Scientist: This site mixes exposed hydrophobic side chains with lysines, acids and open loop backbone, so a binder has to cover greasy surface without stranding polar groups. The target is a GreA/GreB transcription elongation factor C-terminal domain-containing protein from Bacteroidota.

Its sequence is: MATYTFQKLLLMKPILTNSDYKTIHSLLQNLPSRLKGKEVSLLQKEIKSAEIISDEAISEDIIQLNSRFEVQELLSGKFMNLQLVLPNQADLKQNRISILSPLGVALIGFRQGMTVEWTLPGGLKKLQIIRVEKPLRSTSTTETILK

The starting 79-residue minibinder is: SLLEYLDEALLEYIEGQREYAKEQEKAGDKKQAKKAREQAKYGEEFYNEHKDGVFAKKSKTDIDLLILQISSYGYPYVQ

Backbone model:
Amino acid sequence: MATYTFQKLLLMKPILTNSDYKTIHSLLQNLPSRLKGKEVSLLQKEIKSAEIISDEAISEDIIQLNSRFEVQELLSGKFMNLQLVLPNQADLKQNRISILSPLGVALIGFRQGMTVEWTLPGGLKKLQIIRVEKPLRSTSTTETILK
Amino acid sequence: SLLEYLDEALLEYIEGQREYAKEQEKAGDKKQAKKAREQAKYGEEFYNEHKDGVFAKKSKTDIDLLILQISSYGYPYVQ
């Protein structure tokens, strides 16, 4: 199996809500050992070192479970619009990526503007978080927020 | 090579989705089973296109970005 290196800015720790931390921790504790690879091991380290804050205090520009966001691959200029989800909610056609994918592990808890790198068989890839979408509220709040 | 890595990742993804679909069918969750089968079918379509010389239609960057989106074990385990 090919070995890949990904790098991200090590000066920053991911920021997680308490609820996302508990969800991810439970997922990882219960994952069968045959399914634990390099990305899973990295995610375990990331959540262990994460800054945990309340669900109410987290900034909307930080990628959380269920966040929709846009990333740009900086060397090619290509954009992707994605949603970060639990593994059983992943859907390639709907651009819903698993938290256990290489991209999901790299982006969870990171803020708009941050960049992550991989060295892949097709060359170096640098992805920047361009925009994190504001979470949707109930249908009724859309009419009252701002017109 | 890029092709060999993509083949490995896609085959693992397809297999994991199919196994999960079987488990969900046994558990009575037809919605999850159907979703997993659709994901496996999409993976197969991509795998077959690539075996048929799809590089003319997709760049190396597109292939690498797809690889970054697939869980390496393919199985959509959730506890």
């Amino acid at each position: 199996m090919a070995t890949y290196t990904f790098q991200k800015l090590l000066l920053m720790k991911p920021i997680l809500t308490n609820s996302d931390y508990k969800t991810i921790h439970s997922l990882l504790q219960n994952l069968p050992s045959r399914l634990k690879g390099k990305e899973v091991s990295l995610l375990q380290k990331e959540i262990k070192s994460a800054e945990i804050i309340s669900d109410e205090a987290i900034s909307e520009d930080i990628i959380q479970l269920n966040s929709r966001f846009e990333v740009q691959e900086l060397l090619s200029g290509k954009f992707m619009n994605l949603q970060l989800v639990l593994p059983n909610q992943a859907d390639l056609k709907q651009n819903r990526i698993s938290i256990l994918s290489p991209l999901g592990v790299a982006l969870i808890g990171f803020r708009q503007g941050m960049t992550v790198e991989w060295t892949l068989p097709g060359g170096l890839k640098k992805l920047q978080i361009i925009r994190v979408e504001k979470p949707l509220r109930s249908t009724s709040t859309t009419e009252t927020i701002l017109k | 090579s890029l092709l060999e890595y993509l083949d490995e990742a896609l085959l693992e993804y397809i297999e994991g989705q199919r196994e999960y679909a079987k488990e969900q069918e046994k558990a009575g969750d037809k919605k999850q089973a159907k979703k997993a089968r659709e994901q496996a079918k999409y993976g197969e379509e991509f795998y077959n296109e690539h075996k048929d010389g799809v590089f003319a239609k997709k760049s190396k960057t597109d292939i690498d970005l797809l690889i970054l989106q697939i869980s390496s074990y393919g199985y959509p385990y959730v506890q």

Colleague: The structures are computed, and each effect comes from comparing modelled interfaces, with nothing measured. Every mutant is made from the best design so far and compared with it.

Scientist: Take p.Lys35Arg with p.Leu68Met. In the binder's second helix, Lys35 touches target Gln89, near the like-charged Arg96. In its third, Leu68 rests against target Leu103, Trp118 and Leu120. Is this mutant predicted to bind less or more avidly?

Colleague: Less avidly. It has no reliable placement on the target, so contacts cannot tell us which change is responsible.

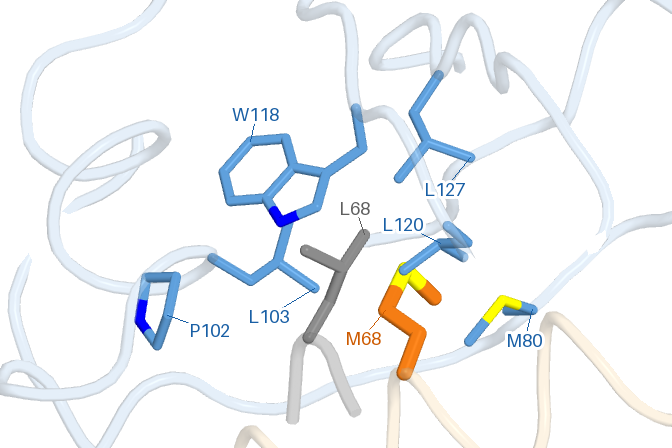
The change p.Leu68Met is shown near target Leu103, Trp118 and Leu120, with the old side chain gray, the new one orange and target residues blue. The close-ups each come from a single predicted structure, whose polar contacts are dashed; only those that persist from model to model count as bonds in the text.

Scientist: Binder Gln39 hydrogen-bonds to target Asp91 and the Leu92 backbone, while binder Thr61 touches target Ser76 and Lys125. Should I expect p.Gln39Ala with p.Thr61Ser to boost binding?

Colleague: No, expect a steep decline. The bound arrangement becomes uncertain. Alanine cannot make glutamine's hydrogen bonds and serine lacks threonine's methyl, so either could contribute.

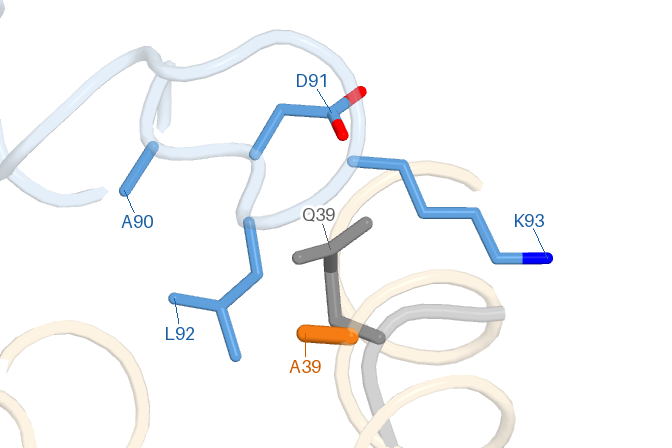
The p.Gln39Ala mutant is overlaid on the earlier pose, beside target Asp91 and Leu92.

Scientist: Now p.Lys35Arg, beside target Gln89, comes with p.Asp52Asn, at a second-helix position with no steady target contact. Is affinity left intact?

Colleague: No, predicted affinity actually increases, and both changes carry forward. Binder Arg35 hydrogen-bonds to the backbone of target Asn88, Gln89 and Ala90 and forms a salt bridge with Asp91, though binder Tyr42 loses target Leu92. Arginine's several donors probably suit this site, which casts suspicion on p.Leu68Met in the earlier pair.

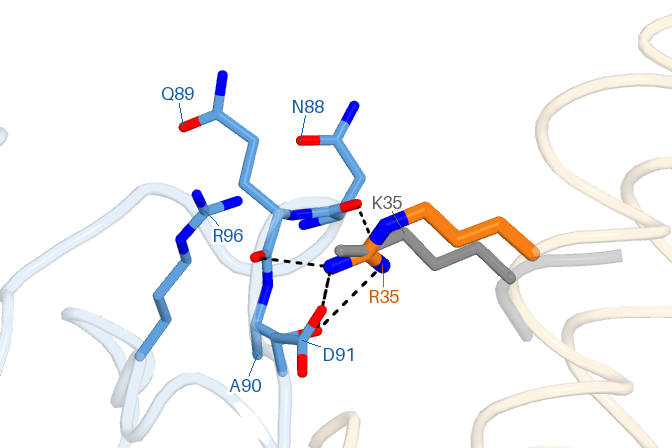
The change p.Lys35Arg appears with target Asn88, Gln89, Ala90, Asp91 and Arg96.

Scientist: Consider p.Thr61Val with p.Asp64Ala, in the third helix. The threonine touches target Ser76 and Lys125. The aspartate touches target Leu120, hydrogen-bonds to the Gly122 backbone and pairs with Lys125. Does this mutant retain less affinity?

Colleague: Yes, far less is predicted. Valine keeps only target Ser76, and alanine merely grazes the surface. Losing the salt bridge and hydrogen bond is a plausible cause, though neither change is isolated.

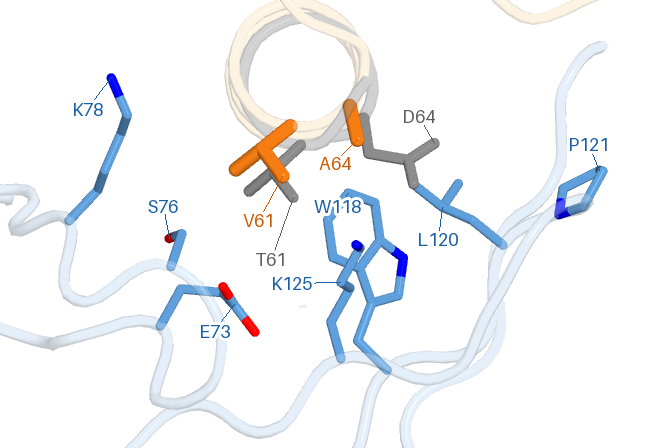
The changes p.Asp64Ala and p.Thr61Val appear near target Ser76, Leu120 and Lys125.

Scientist: With p.Arg35Ser and p.Asp64Ser, we replace the binder's partners for target Asp91, Lys125 and nearby backbone. Would it bind less or more avidly?

Colleague: Far less avidly, by prediction, and no dependable pose emerges. Serine is short and uncharged, so it probably sustains neither polar network.

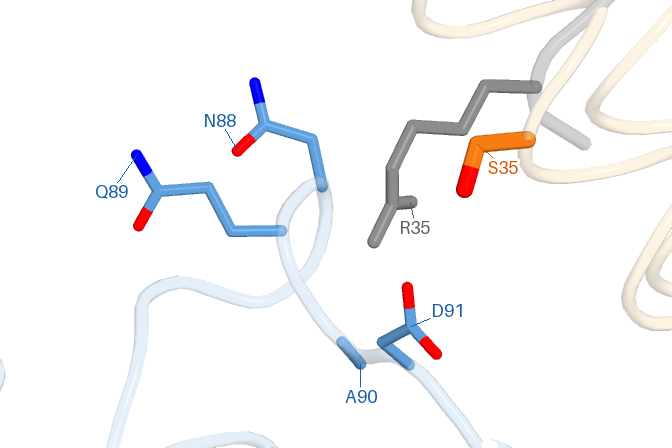
The p.Arg35Ser mutant is overlaid on the earlier pose, beside target Asn88 through Asp91.

Scientist: Tyr20, in the binder's first helix, touches target Asn88, and binder Leu65 lies against target Glu73, Lys78 and Met80. Should p.Tyr20Thr with p.Leu65Ile boost binding?

Colleague: No, expect a decline. Threonine makes no lasting contact, and isoleucine keeps only target Met80. Reduced packing at either position could explain it.

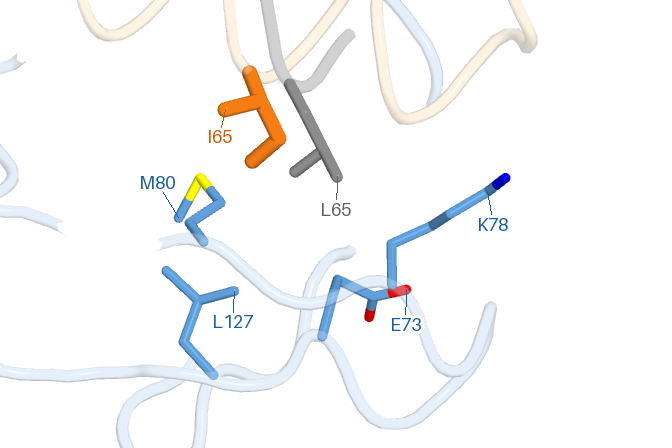
The change p.Leu65Ile appears among target Glu73, Lys78, Met80 and Leu127.

Scientist: Binder Tyr13 leans on target Leu92, and binder Arg35 bonds to the target's Asn88 to Asp91 stretch. Do p.Tyr13Ile and p.Arg35Ile leave affinity intact?

Colleague: No, modelled affinity drops. Neither isoleucine steadily touches the target, and binder Tyr73 loses its hydrogen bond to target Asn95. Binder Tyr42 regains target Leu92, apparently too little compensation.

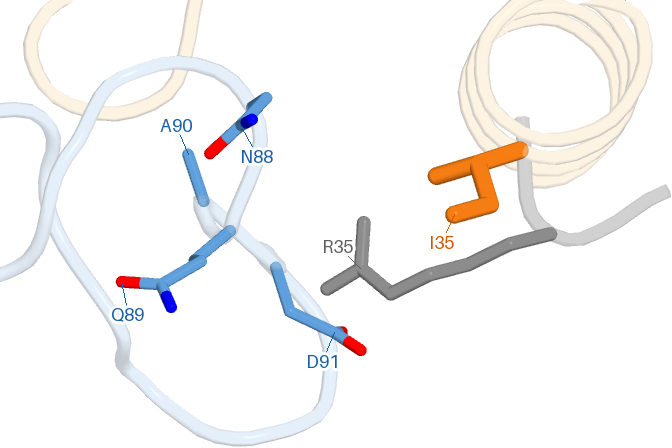
The change p.Arg35Ile appears beside target Asn88 through Asp91.

Scientist: What about p.Phe46Leu with p.Tyr73Ser? The second-helix phenylalanine touches target Leu92. The third-helix tyrosine covers target Asp91, Leu92, Arg96 and Ile97 and hydrogen-bonds to Asn95. Is less affinity retained?

Colleague: No, it is predicted to hold more, and both changes stay. Leucine only brushes target Leu92, and serine target Ser98 and Ser101. The binder shifts: its Arg35, Tyr42 and Leu65 gain packing on target Asn88, Leu92 and Leu127 respectively, while the arginine loses target Gln89 and Asp91. Smaller side chains may allow better seating, but the contacts give no clear explanation.

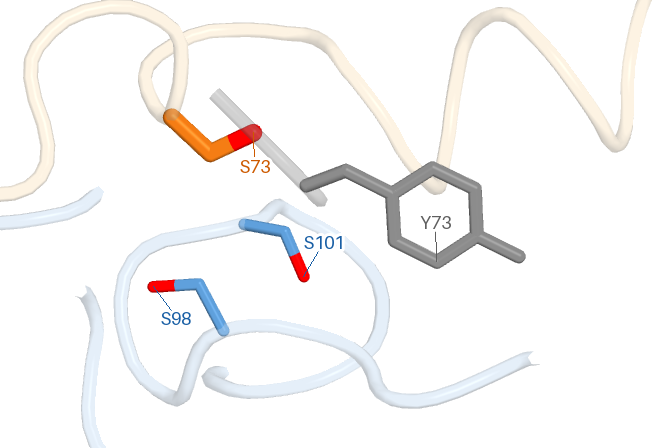
The change p.Tyr73Ser appears near target Ser98 and Ser101, with the old binder overlaid on the new pose.

Scientist: Binder Gln39 touches target Asp91 and bonds to the Leu92 backbone, while binder Lys60 touches target Gly122. With p.Gln39Asn and p.Lys60Asn, is binding less or more avid?

Colleague: Less avid, as modelled. Binder Asn39 bonds to the target's Ala90 backbone instead, and binder Arg35 loses its own bond there and its packing on target Asn88. Binder Asn60 scarcely reaches target Gly122. The shorter amide at 39 may disturb the neighbouring arginine.

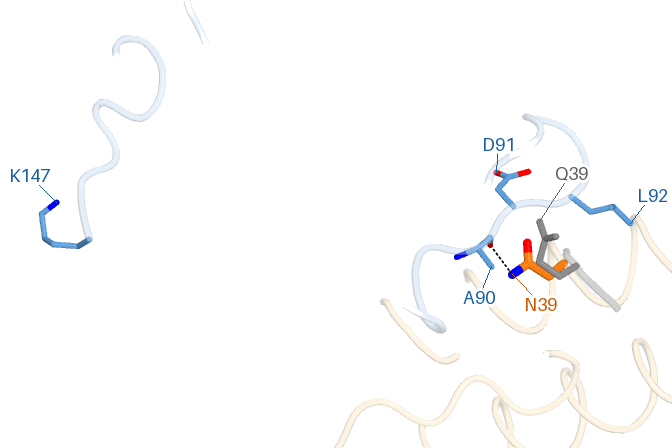
The change p.Gln39Asn appears with target Ala90, Asp91 and Leu92.

Scientist: Should I expect a boost from p.Gln39Leu alone, replacing that same partner of target Asp91 and Leu92?

Colleague: No, expect a large decline, with no trustworthy pose. Leucine is similar in size but its side chain cannot hydrogen-bond, which suggests this position needs polarity.

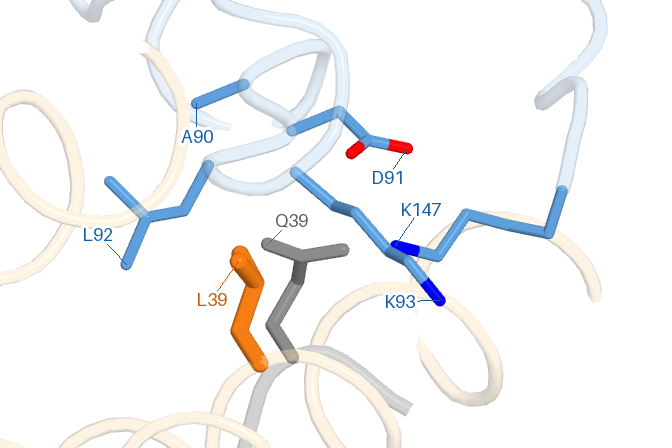
The p.Gln39Leu mutant is overlaid on the earlier pose, near target Ala90 through Lys93.

Scientist: Binder Leu65 now touches target Lys78, Met80 and Leu127. Does p.Leu65Ile by itself leave affinity intact?

Colleague: Yes, predicted affinity is about the same, and leucine stays. Isoleucine keeps target Met80 and Leu127, while binder Gln69 trades target Ile97 for a hydrogen bond to Asn95. Either isomer seems adequate, pointing to p.Tyr20Thr in the earlier pair, although the pose has since moved.

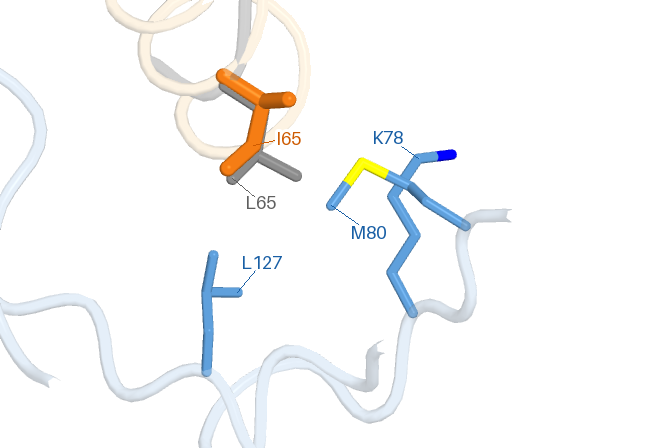
The change p.Leu65Ile appears beside target Lys78, Met80 and Leu127.

Scientist: Binder Tyr42 lies against target Leu92 and Lys93, and Tyr75, in a binder loop, against target Leu35. Does a mutant with p.Tyr42Phe and p.Tyr75Phe retain less affinity?

Colleague: Yes, far less is computed. Binder Phe42 keeps both partners, but Phe75 disengages and the pose shifts. Binder Arg35, Ser72 and Pro76 lose contacts with target Asn88, Glu39 and Pro87 respectively. One or both hydroxyls may help position the binder.

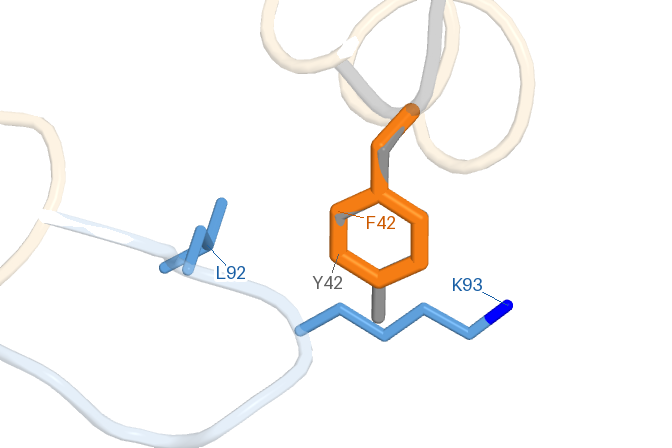
The change p.Tyr42Phe appears with target Leu92 and Lys93.

Scientist: Suppose p.Tyr42Phe, at target Leu92 and Lys93, comes with p.Asp62Asn, whose aspartate forms a salt bridge with target Lys78. Does that bind less or more avidly?

Colleague: Far less avidly, the prediction says, and its placement is unresolved. The lost charge may matter, but both mutants lacking the binder's Tyr42 hydroxyl fare badly, so the blame is unsettled.

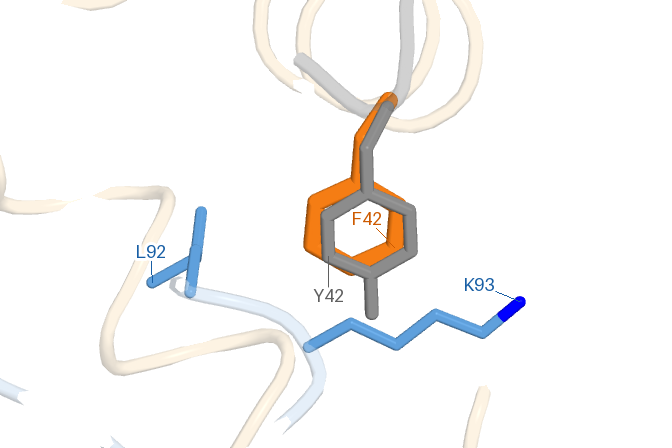
The p.Tyr42Phe mutant is overlaid on the earlier pose, beside target Leu92 and Lys93.

Scientist: Binder Arg35 bonds to the backbone of target Asn88 and Ala90, while binder Leu46 skims target Leu92. Should p.Arg35Gln with p.Leu46Ser boost binding?

Colleague: No, expect a sharp decline. No convincing complex emerges. Glutamine lacks arginine's charge and reach, and serine might weaken the binder's own helix packing.

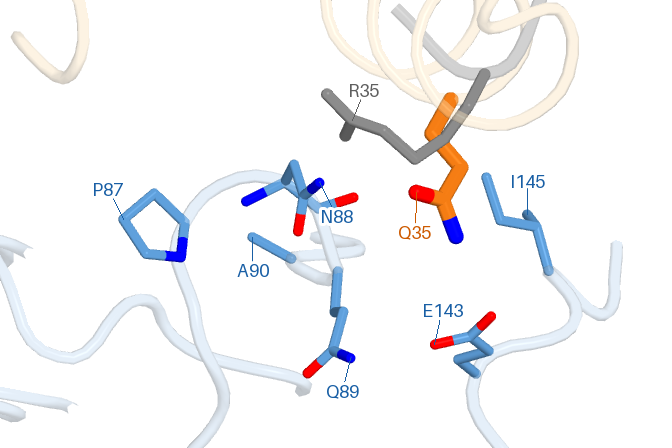
The p.Arg35Gln mutant is overlaid on the earlier pose, near target Pro87 through Ala90.

Scientist: Tyr5, in the binder's first helix, touches target Ala2 and Pro121, and Pro76, in its loop, touches target Pro87. Do p.Tyr5Asn and p.Pro76Glu leave affinity intact?

Colleague: No, predicted affinity drops. Neither replacement holds a contact, and binder Asp64, Tyr75 and Tyr77 lose contacts with target Gly122, Leu35 and Asn30 respectively. Rings probably suit those target prolines better than these polar side chains do.

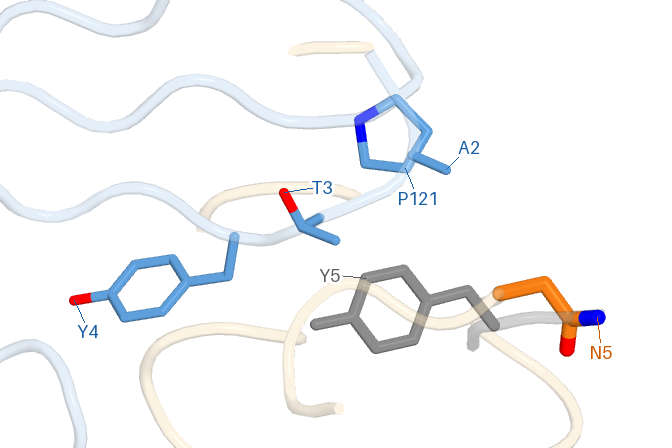
The change p.Tyr5Asn appears near target Ala2, Tyr4 and Pro121.

Scientist: Ser71, in the binder's third helix, sits against target Pro102. Does the p.Ser71Arg mutant retain less affinity?

Colleague: No, it is predicted to hold far more, and the change is kept. The arginine only grazes target Tyr4, Ser101 and Pro102, but the pose shifts. Binder Arg35 regains target Gln89 and the Asp91 salt bridge. Binder Gln32 and Arg35 lose packing on target Asn88, and binder Gln39 loses its bond to target Leu92. The benefit seems indirect, since the new residue's contacts don't explain it.

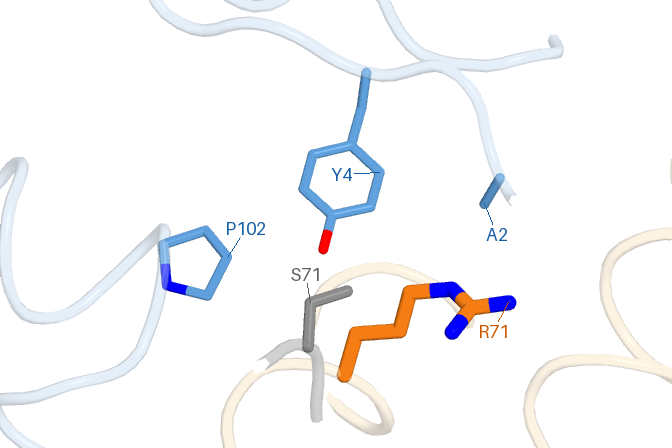
The change p.Ser71Arg appears with target Ala2, Tyr4 and Pro102.

Scientist: Which design ranks highest overall?

Colleague: That one, predicted to bind far better than the start. It carries p.Lys35Arg, p.Phe46Leu, p.Asp52Asn, p.Ser71Arg and p.Tyr73Ser.

Its sequence is: SLLEYLDEALLEYIEGQREYAKEQEKAGDKKQAKRAREQAKYGEELYNEHKNGVFAKKSKTDIDLLILQIRSSGYPYVQ

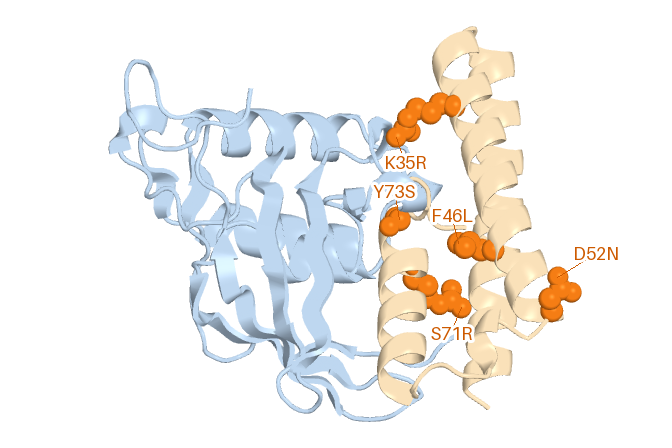
The final complex shows the target in pale blue and the binder in pale orange, with side chains that differ from the start as orange spheres.

Scientist: So what does this target want from a binder?

Colleague: The predictions favor polar anchors around a hydrophobic patch. On the binder's second helix, they favor arginine at 35 for the target's Asn88 to Asp91 stretch, glutamine at 39 and probably tyrosine at 42. On the third, they favor aspartates at 62 and 64 facing target Lys78 and Lys125, leucine or isoleucine at 65 against target Met80, and leucine at 68 against target Leu103 and Leu120. Binder Arg71 is favored, as are Leu46 and Ser73 together, perhaps through how they seat the binder.

They argue against shortening binder positions 35 and 39 or making them hydrophobic, neutralizing those aspartates, or replacing the binder's contacting rings at 5, 13, 20, 75 and 76. Only positions 39, 65 and 71 are changed alone, so the other preferences are inferred from pairs.